# Editing a minibinder against RNA polymerase subunit sigma-70

The target is RNA polymerase subunit sigma-70 from Capnocytophaga, or possibly one domain of it.

Target sequence: MSDLLAERIAEAKNGKQRAFSWLLDEFWIDVYNFQLKRVDSEAEAEDITVQTFARAFDKISSFDEQYSFRTWLITISKNIHIDLLRRQSEPILHLDTEEKESKRIADESPTIEDSLIMEQQFDYLLKCIKQLKDPYRTAIQLRYLQEKSYKEIAEEMSSTMSNVKITLLRAKKILAEILKRNR

Starting binder sequence: MRARALMRILADILEPEVDRRPEDSGGRRRAERIARLLRRFIPFGDPKVMRYVIQFALYSLQSYLRRR

Here is the predicted structure of the unmutated complex.
Amino acid sequence: MSDLLAERIAEAKNGKQRAFSWLLDEFWIDVYNFQLKRVDSEAEAEDITVQTFARAFDKISSFDEQYSFRTWLITISKNIHIDLLRRQSEPILHLDTEEKESKRIADESPTIEDSLIMEQQFDYLLKCIKQLKDPYRTAIQLRYLQEKSYKEIAEEMSSTMSNVKITLLRAKKILAEILKRNR
Amino acid sequence: MRARALMRILADILEPEVDRRPEDSGGRRRAERIARLLRRFIPFGDPKVMRYVIQFALYSLQSYLRRR
């Protein structure tokens, strides 16, 4: 295991977000290509790959560094694929097991800590949106926070749908720059 | 509802239109991949997966913009 890889794993065990992203970038293609050879579609391979990294990062504190991290990810991905096949092919036996797994899945919903992280990320986004000037701030708020259609936004802003699309395109570019400047 | 709004706006920001420059675009390709996944998980995503995908989306956006 390279010194850089070992450092990133140690950082990931301590919750460092940069390390999670580095590990995802480094190993995504290995897991994706492995699953793409096993499943019927790119969409399914992507699903398994994302779930693999989510499970791996949730369990990274238990990873034993004397073993291969790549092999550990592949093993997790195999288990996720097997779980999907079992859910698809055993509906009658799943009646009792599915009830327990549904309760386990519900019991394994995001923790209080996970909910706090999500709220902090949402509050951060709100803060960034408030840095936009009109008409960009209003368009973003109507589109994404109030979930209005382009037609409804055009009516509310006394504008055209074409102008709303242009305004939203520009607003998203400005918002991306604001997000870059903050953490 | 808050998670959904967050996922929608991040997906739209991470999926820029037609700029497909291949070599210096590694972070952009990851961002596009994450944007597609955000859109697929919006209605029925696993809450644990949504947390990590949103975290990766935010980091990918900041990391991609910082490399400029």

All structures and binding effects here are computed rather than measured, and may be mistaken.

## Trial 1: R2Y, V49N and Y52V

What is the binding consequence of R2Y, V49N and Y52V?

Prediction: Decline. The binder loses a positive charge in helix 1, and a hydrophobic side chain and an aromatic ring in helix 3. Neither design docks reliably, so contacts cannot explain the result. The starting design remains the parent, the design on which edits are made.

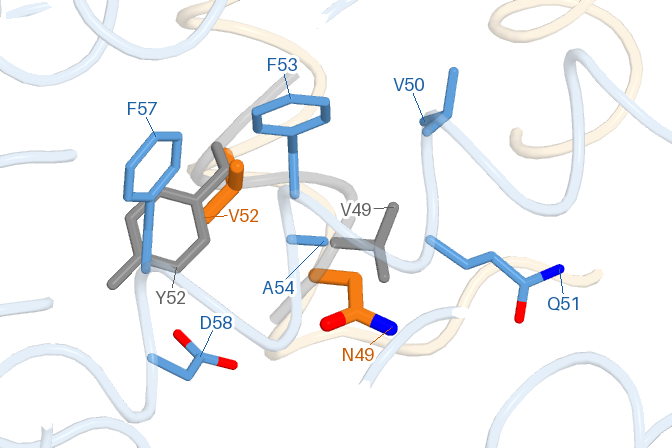
Y52V and V49N, with old side chains gray, new ones orange, and target residues including V50, A54 and F57 blue. Dashes in these pictures mark polar contacts in a single prediction; the text goes by what most predictions agree on, which may be fewer bonds.

## Trial 2: R2K, E17D and Q55E

Do R2K, E17D and Q55E make this binder stickier?

Prediction: No, about equally sticky. Both helix 1 edits preserve charge, while Q55E adds an acid to helix 3. The binder's placement is still uncertain, and the parent stays.

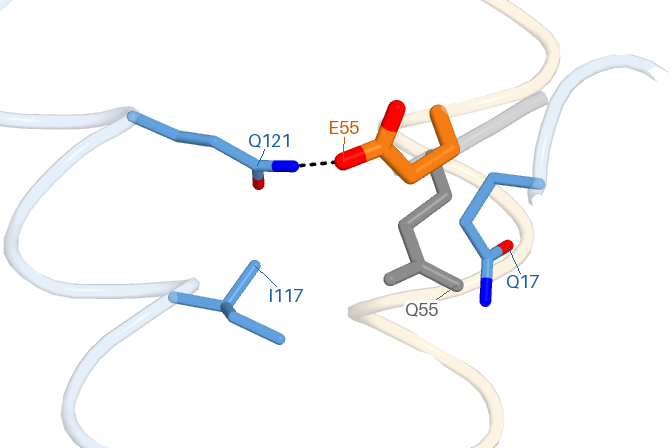
Q55E with target Q17, I117 and Q121.

## Trial 3: R2A, Q62M and L65H

How does predicted affinity change with R2A, Q62M and L65H?

Prediction: It holds steady. Helix 1 loses an arginine, helix 3 trades an amide for methionine, and a loop leucine becomes more polar. No dependable interface emerges, and the edits are dropped.

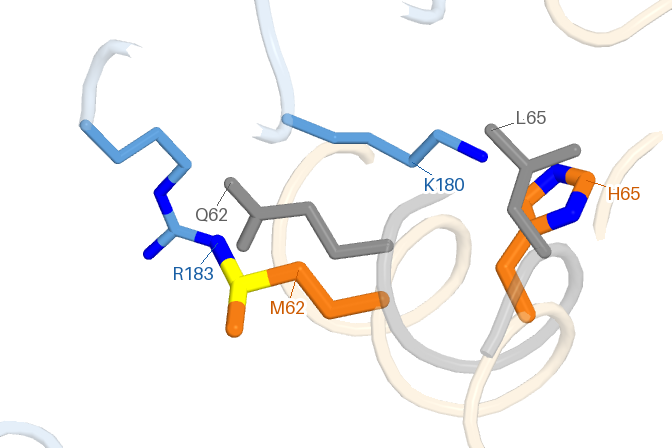
Q62M and L65H with target K180 and R183, the parent overlaid on the new pose.

## Trial 4: R40Q and I54N

What do R40Q and I54N do to affinity?

Prediction: They lower it. Helix 2 loses a positive charge and helix 3 a hydrophobic side chain. Either could matter, but there are no trustworthy contacts to judge by. The parent stays.

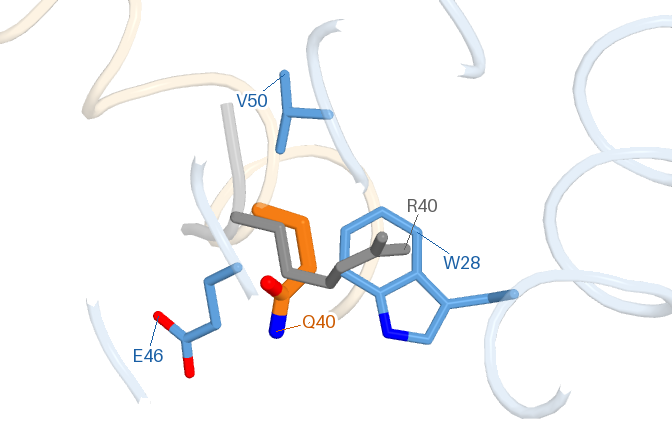
R40Q with target W28, E46 and V50, the parent overlaid on the new pose.

## Trial 5: D12I, Q55V and L65F

What would you expect D12I, Q55V and L65F to do to binding strength?

Prediction: Probably weaken it. Polar residues in helices 1 and 3 become branched and hydrophobic, and the loop leucine becomes aromatic. With the docking unresolved, the cause is unclear. The edits are discarded.

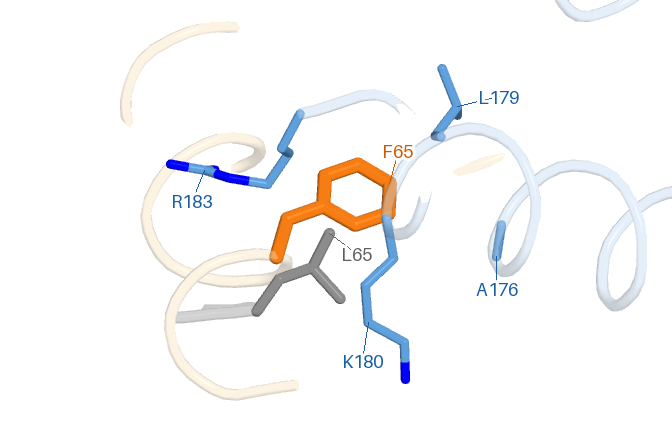
L65F with target A176, L179, K180 and R183, the parent overlaid on the new pose.

## Trial 6: A5W and L6N

How do A5W and L6N alter recognition of the target?

Prediction: Recognition worsens. Helix 1 gains a bulky ring beside an asparagine, which generally suits helices less than leucine does. The helix may suffer, though neither design is placed well enough to show a cause. The parent stays.

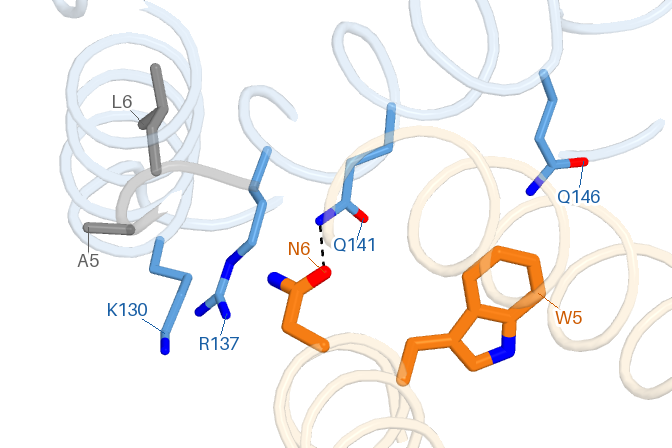
A5W and L6N with target K130, R137, Q141 and Q146, the parent overlaid on the new pose.

## Trial 7: Q62F and L65N

What effect do Q62F and L65N have on binding?

Prediction: Negligible. Helix 3 gains an aromatic ring and the following loop a polar amide. The binder still has no settled position, and neither edit is kept.

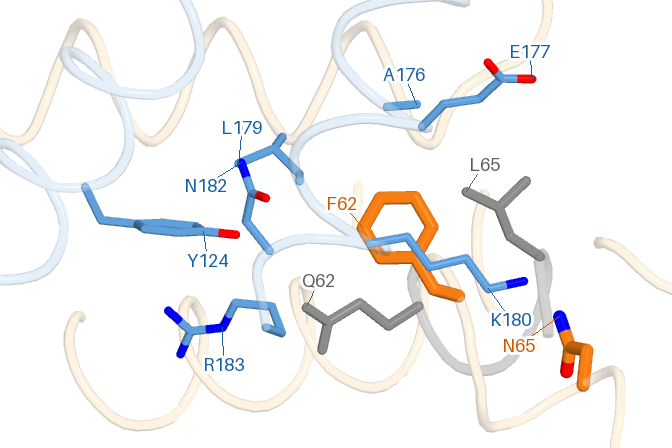
Q62F and L65N with target residues including Y124, L179 and K180.

## Trial 8: L10R

Does L10R make the binder stickier?

Prediction: No, less sticky. A charge replaces a hydrophobic side chain in helix 1, perhaps disturbing the binder's own packing. No reliable contacts test that idea. The parent stays.

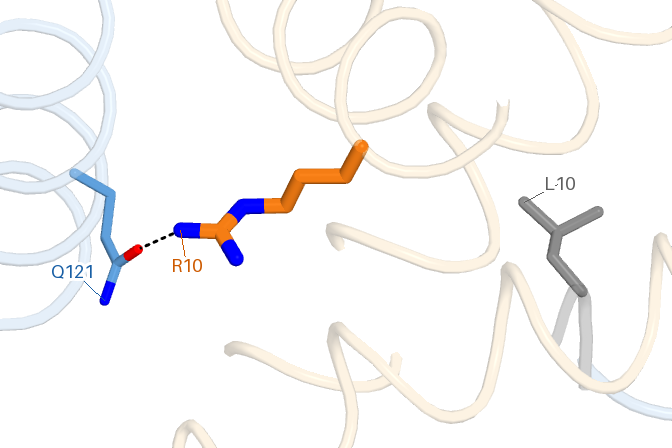
L10R with target Q121, the parent overlaid on the new pose.

## Trial 9: D12Q, R33I and R68L

What happens to predicted affinity with D12Q, R33I and R68L?

Prediction: It falls. Charges disappear from helix 1, helix 2 and the binder's tail, but the docking is too uncertain to say which loss matters. The edits are dropped.

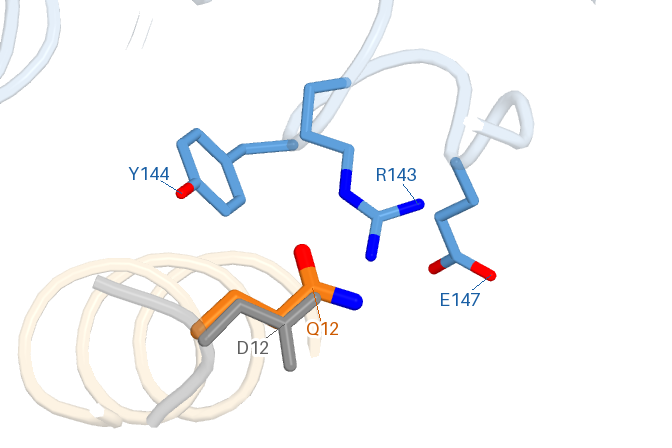
D12Q with target R143, Y144 and E147, the parent overlaid on the new pose.

## Trial 10: P16L

What does P16L do to affinity?

Prediction: It raises it greatly. Where the parent has no reliable placement, the variant docks with binder L16, in helix 1, against target L169, K172 and K173.

Proline lacks the backbone hydrogen that helical hydrogen bonding needs. Leucine may therefore steady the helix while offering a nonpolar surface to the target's leucine and the hydrocarbon stems of its lysines. This variant becomes the parent.

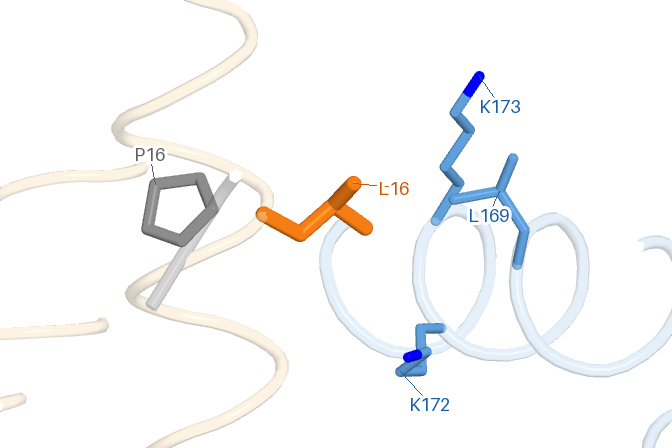
P16L with target L169, K172 and K173.

## Trial 11: Y52F and S63Y

What are Y52F and S63Y likely to do to binding strength?

Prediction: Probably strengthen it. In helix 3, binder Y52 lies against target A54, F57 and D58 and hydrogen-bonds to D58. F52 gives up D58, keeps A54 and F57, and adds target L24, V50 and F53. A ring without a hydroxyl plausibly suits this hydrophobic patch better.

On the same helix, S63 has no lasting contact and Y63 only grazes target R183. Binder D12 and E17 also gain salt bridges to target K172 and K180, respectively. Neither edit is tested alone, and both carry forward.

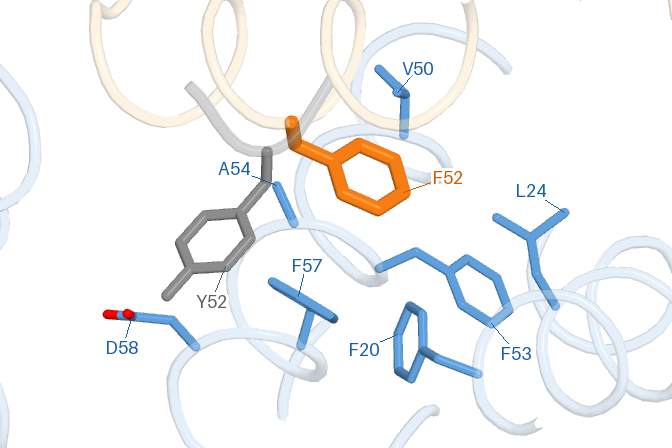
Y52F with target residues including L24, V50, F53, F57 and D58.

## Trial 12: R30W and L37Y

How do R30W and L37Y change recognition of the target?

Prediction: Recognition worsens. In helix 2, binder R30 hydrogen-bonds to target S21 and forms a salt bridge with D25, whereas W30 just rests on target L24. Binder L37 contacts target W28, E46 and V50; Y37 keeps V50 and hydrogen-bonds to D47.

The salt bridges from binder R40 to target D47 and binder D12 to target K172 also vanish. The lost charge pairs may outweigh the new packing. The parent stays.

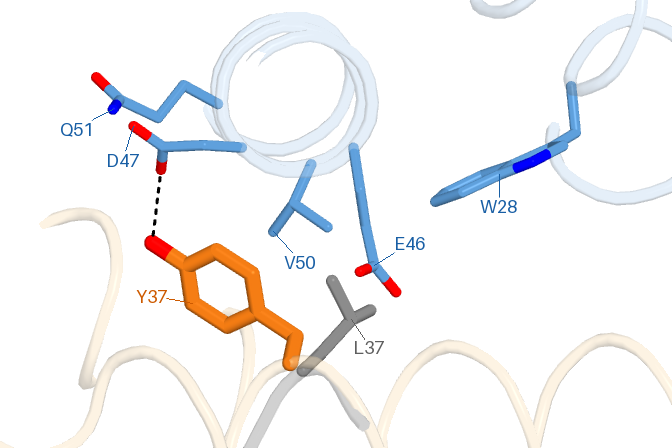
L37Y with target W28, E46, D47, V50 and Q51.

## Trial 13: R2L, R33V and V53W

Briefly, what is the binding consequence of R2L, R33V and V53W?

Prediction: Steep decline. Binder position 2, in helix 1, moves from target F122 to L126, while position 33, in helix 2, stays against target W28. In helix 3, V53 only brushes target V50, but W53 presses on V50 and A54.

The whole binder shifts, and its L6, I9 and D12 lose their packing against target Q121, L125 and K172, respectively. Tryptophan's bulk may force the move, though no variant isolates it. The edits are discarded.

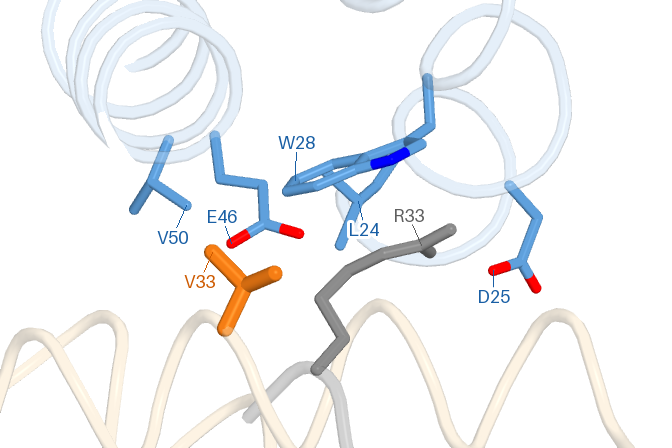
R33V with target residues including D25, W28 and E46.

## Trial 14: S60Y

Is the binder stickier with S60Y?

Prediction: No, less sticky. Neither side chain at this helix 3 position holds a contact with the target, so the effect seems indirect. Among the changes elsewhere, binder R30 loses its hydrogen bond to target S21, and binder L6 leaves target F122. The parent stays.

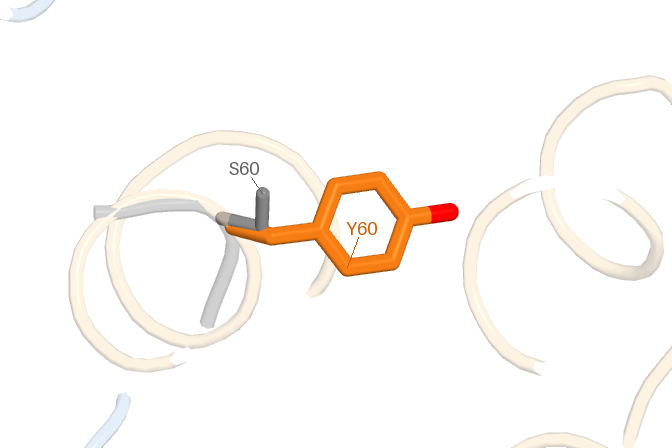
S60Y, with no target residue close enough to draw.

## Trial 15: Q55I

How does predicted affinity respond to Q55I?

Prediction: It falls. In helix 3, binder Q55 lightly touches target Q17, I117 and Q121, and I55 is similarly loose against Q17, F57 and I117. Some packing is gained elsewhere, but binder D12 loses its salt bridge to target K172, and binder R30 its hydrogen bond to target S21. Those losses may explain the decline. The edit is dropped.

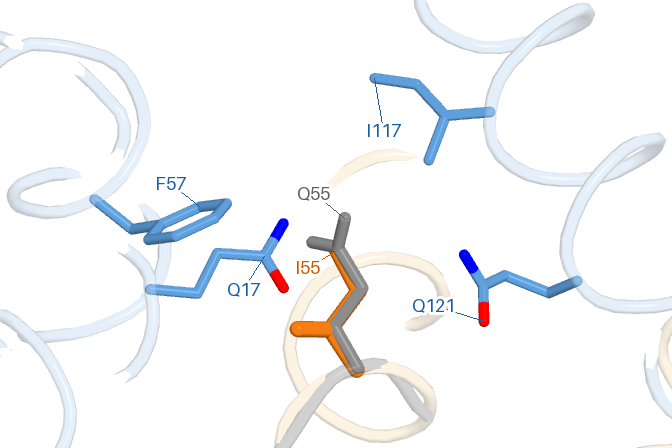
Q55I with target Q17, F57, I117 and Q121.

## Trial 16: Y59D

What does Y59D do to affinity?

Prediction: It leaves it about unchanged. In helix 3, binder Y59 lies against target Q17, R18 and S21, while the shorter D59 reaches only Q17. New contacts may compensate: binder Q55 hydrogen-bonds to target Q121, and binder Y63 meets target R18. The parent stays.

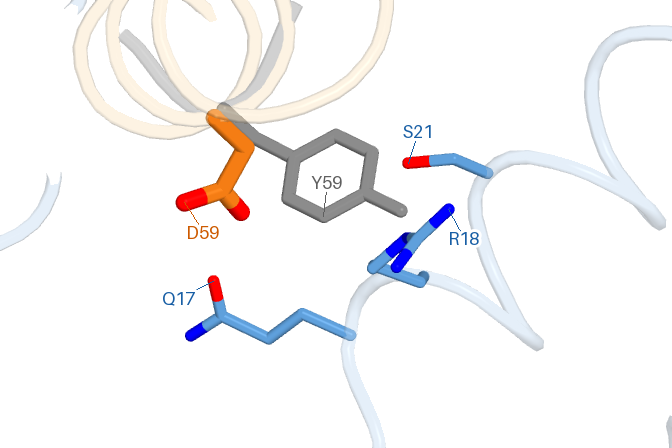
Y59D with target Q17, R18 and S21.

## Trial 17: I54V, L58F and Y59E

What would you expect I54V, L58F and Y59E to do to binding?

Prediction: Probably strengthen it. All sit in helix 3. Binder V54 keeps isoleucine's contacts with target M118 and Q121. The larger F58 keeps leucine's contact with target Q121 and adds Y124, although binder Q62 loses its hydrogen bond to that tyrosine.

Binder E59 retains contact with target Q17 and R18 and now hydrogen-bonds to S21, perhaps because glutamate reaches farther than aspartate. Binder Q55 also gains hydrogen bonds to target Q17. The credit cannot be divided among the edits, and all carry forward.

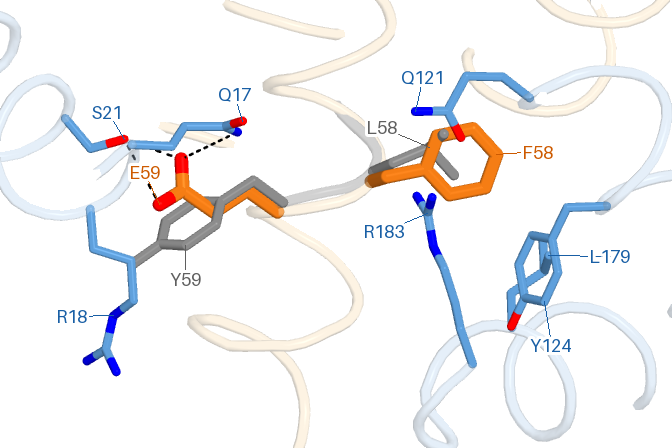
Y59E and L58F with target residues including Q17, R18, S21, Q121 and Y124.

## Trial 18: Q55I and S60Y

How do Q55I and S60Y together alter recognition?

Prediction: Recognition worsens. In helix 3, binder Q55's hydrogen bonds to target Q17 give way to I55 packing against target D114 and I117, with a backbone hydrogen bond to Q121. Binder position 60 still has no stable partner. Each edit also fares worse alone on the previous parent, so both may contribute. Neither is kept.

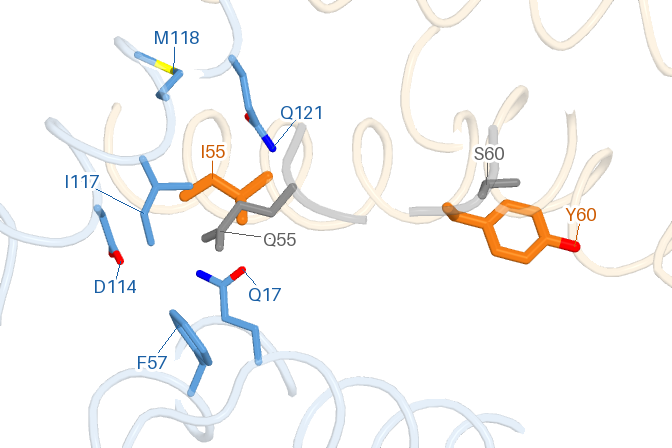
Q55I and S60Y with target residues including Q17, D114, I117 and Q121.

## What does this target want from a binder?

The best design carries P16L, Y52F, I54V, L58F, Y59E and S63Y. It is predicted to bind far better than the start, with a confidently modelled interface.

Final binder sequence: MRARALMRILADILELEVDRRPEDSGGRRRAERIARLLRRFIPFGDPKVMRFVVQFAFESLQYYLRRR

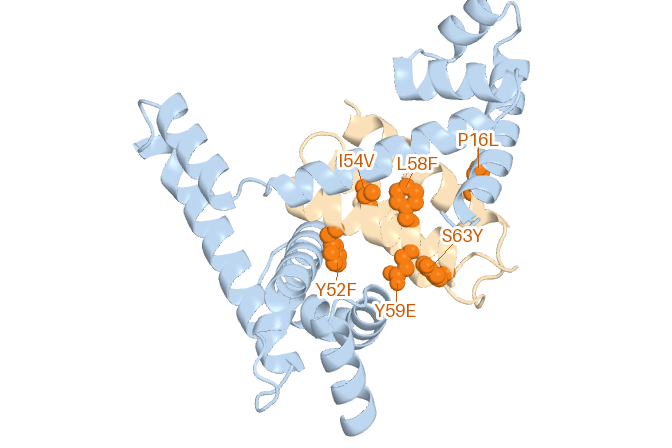
The final complex, with the target pale blue, the binder pale orange and side chains that differ from the start as orange spheres.

The predictions favor a helix-forming hydrophobic residue at binder position 16, the clearest single gain. Along the same helix, binder L6, I9 and I13 cover target F122, L125, Y144 and L175. In helix 3, the favored combinations put phenylalanine at 52 against the target's patch around L24, V50 and F57, and at 58 against target Y124. They also include glutamine at 55 and glutamate at 59, hydrogen-bonding to target Q17 and S21.

Around this packing, the predictions favor complementary charges: binder D12 and E17 opposite target K172 and K180, binder R30 and R40 opposite target D25 and D47, and binder K48 and R51 opposite target D58 and D114.

They disfavor proline at binder position 16, arginine at 10, isoleucine at 55 and tyrosine at 60. Bulky aromatics at 30, 37 and 53 also look best avoided, though that evidence comes only from combined edits.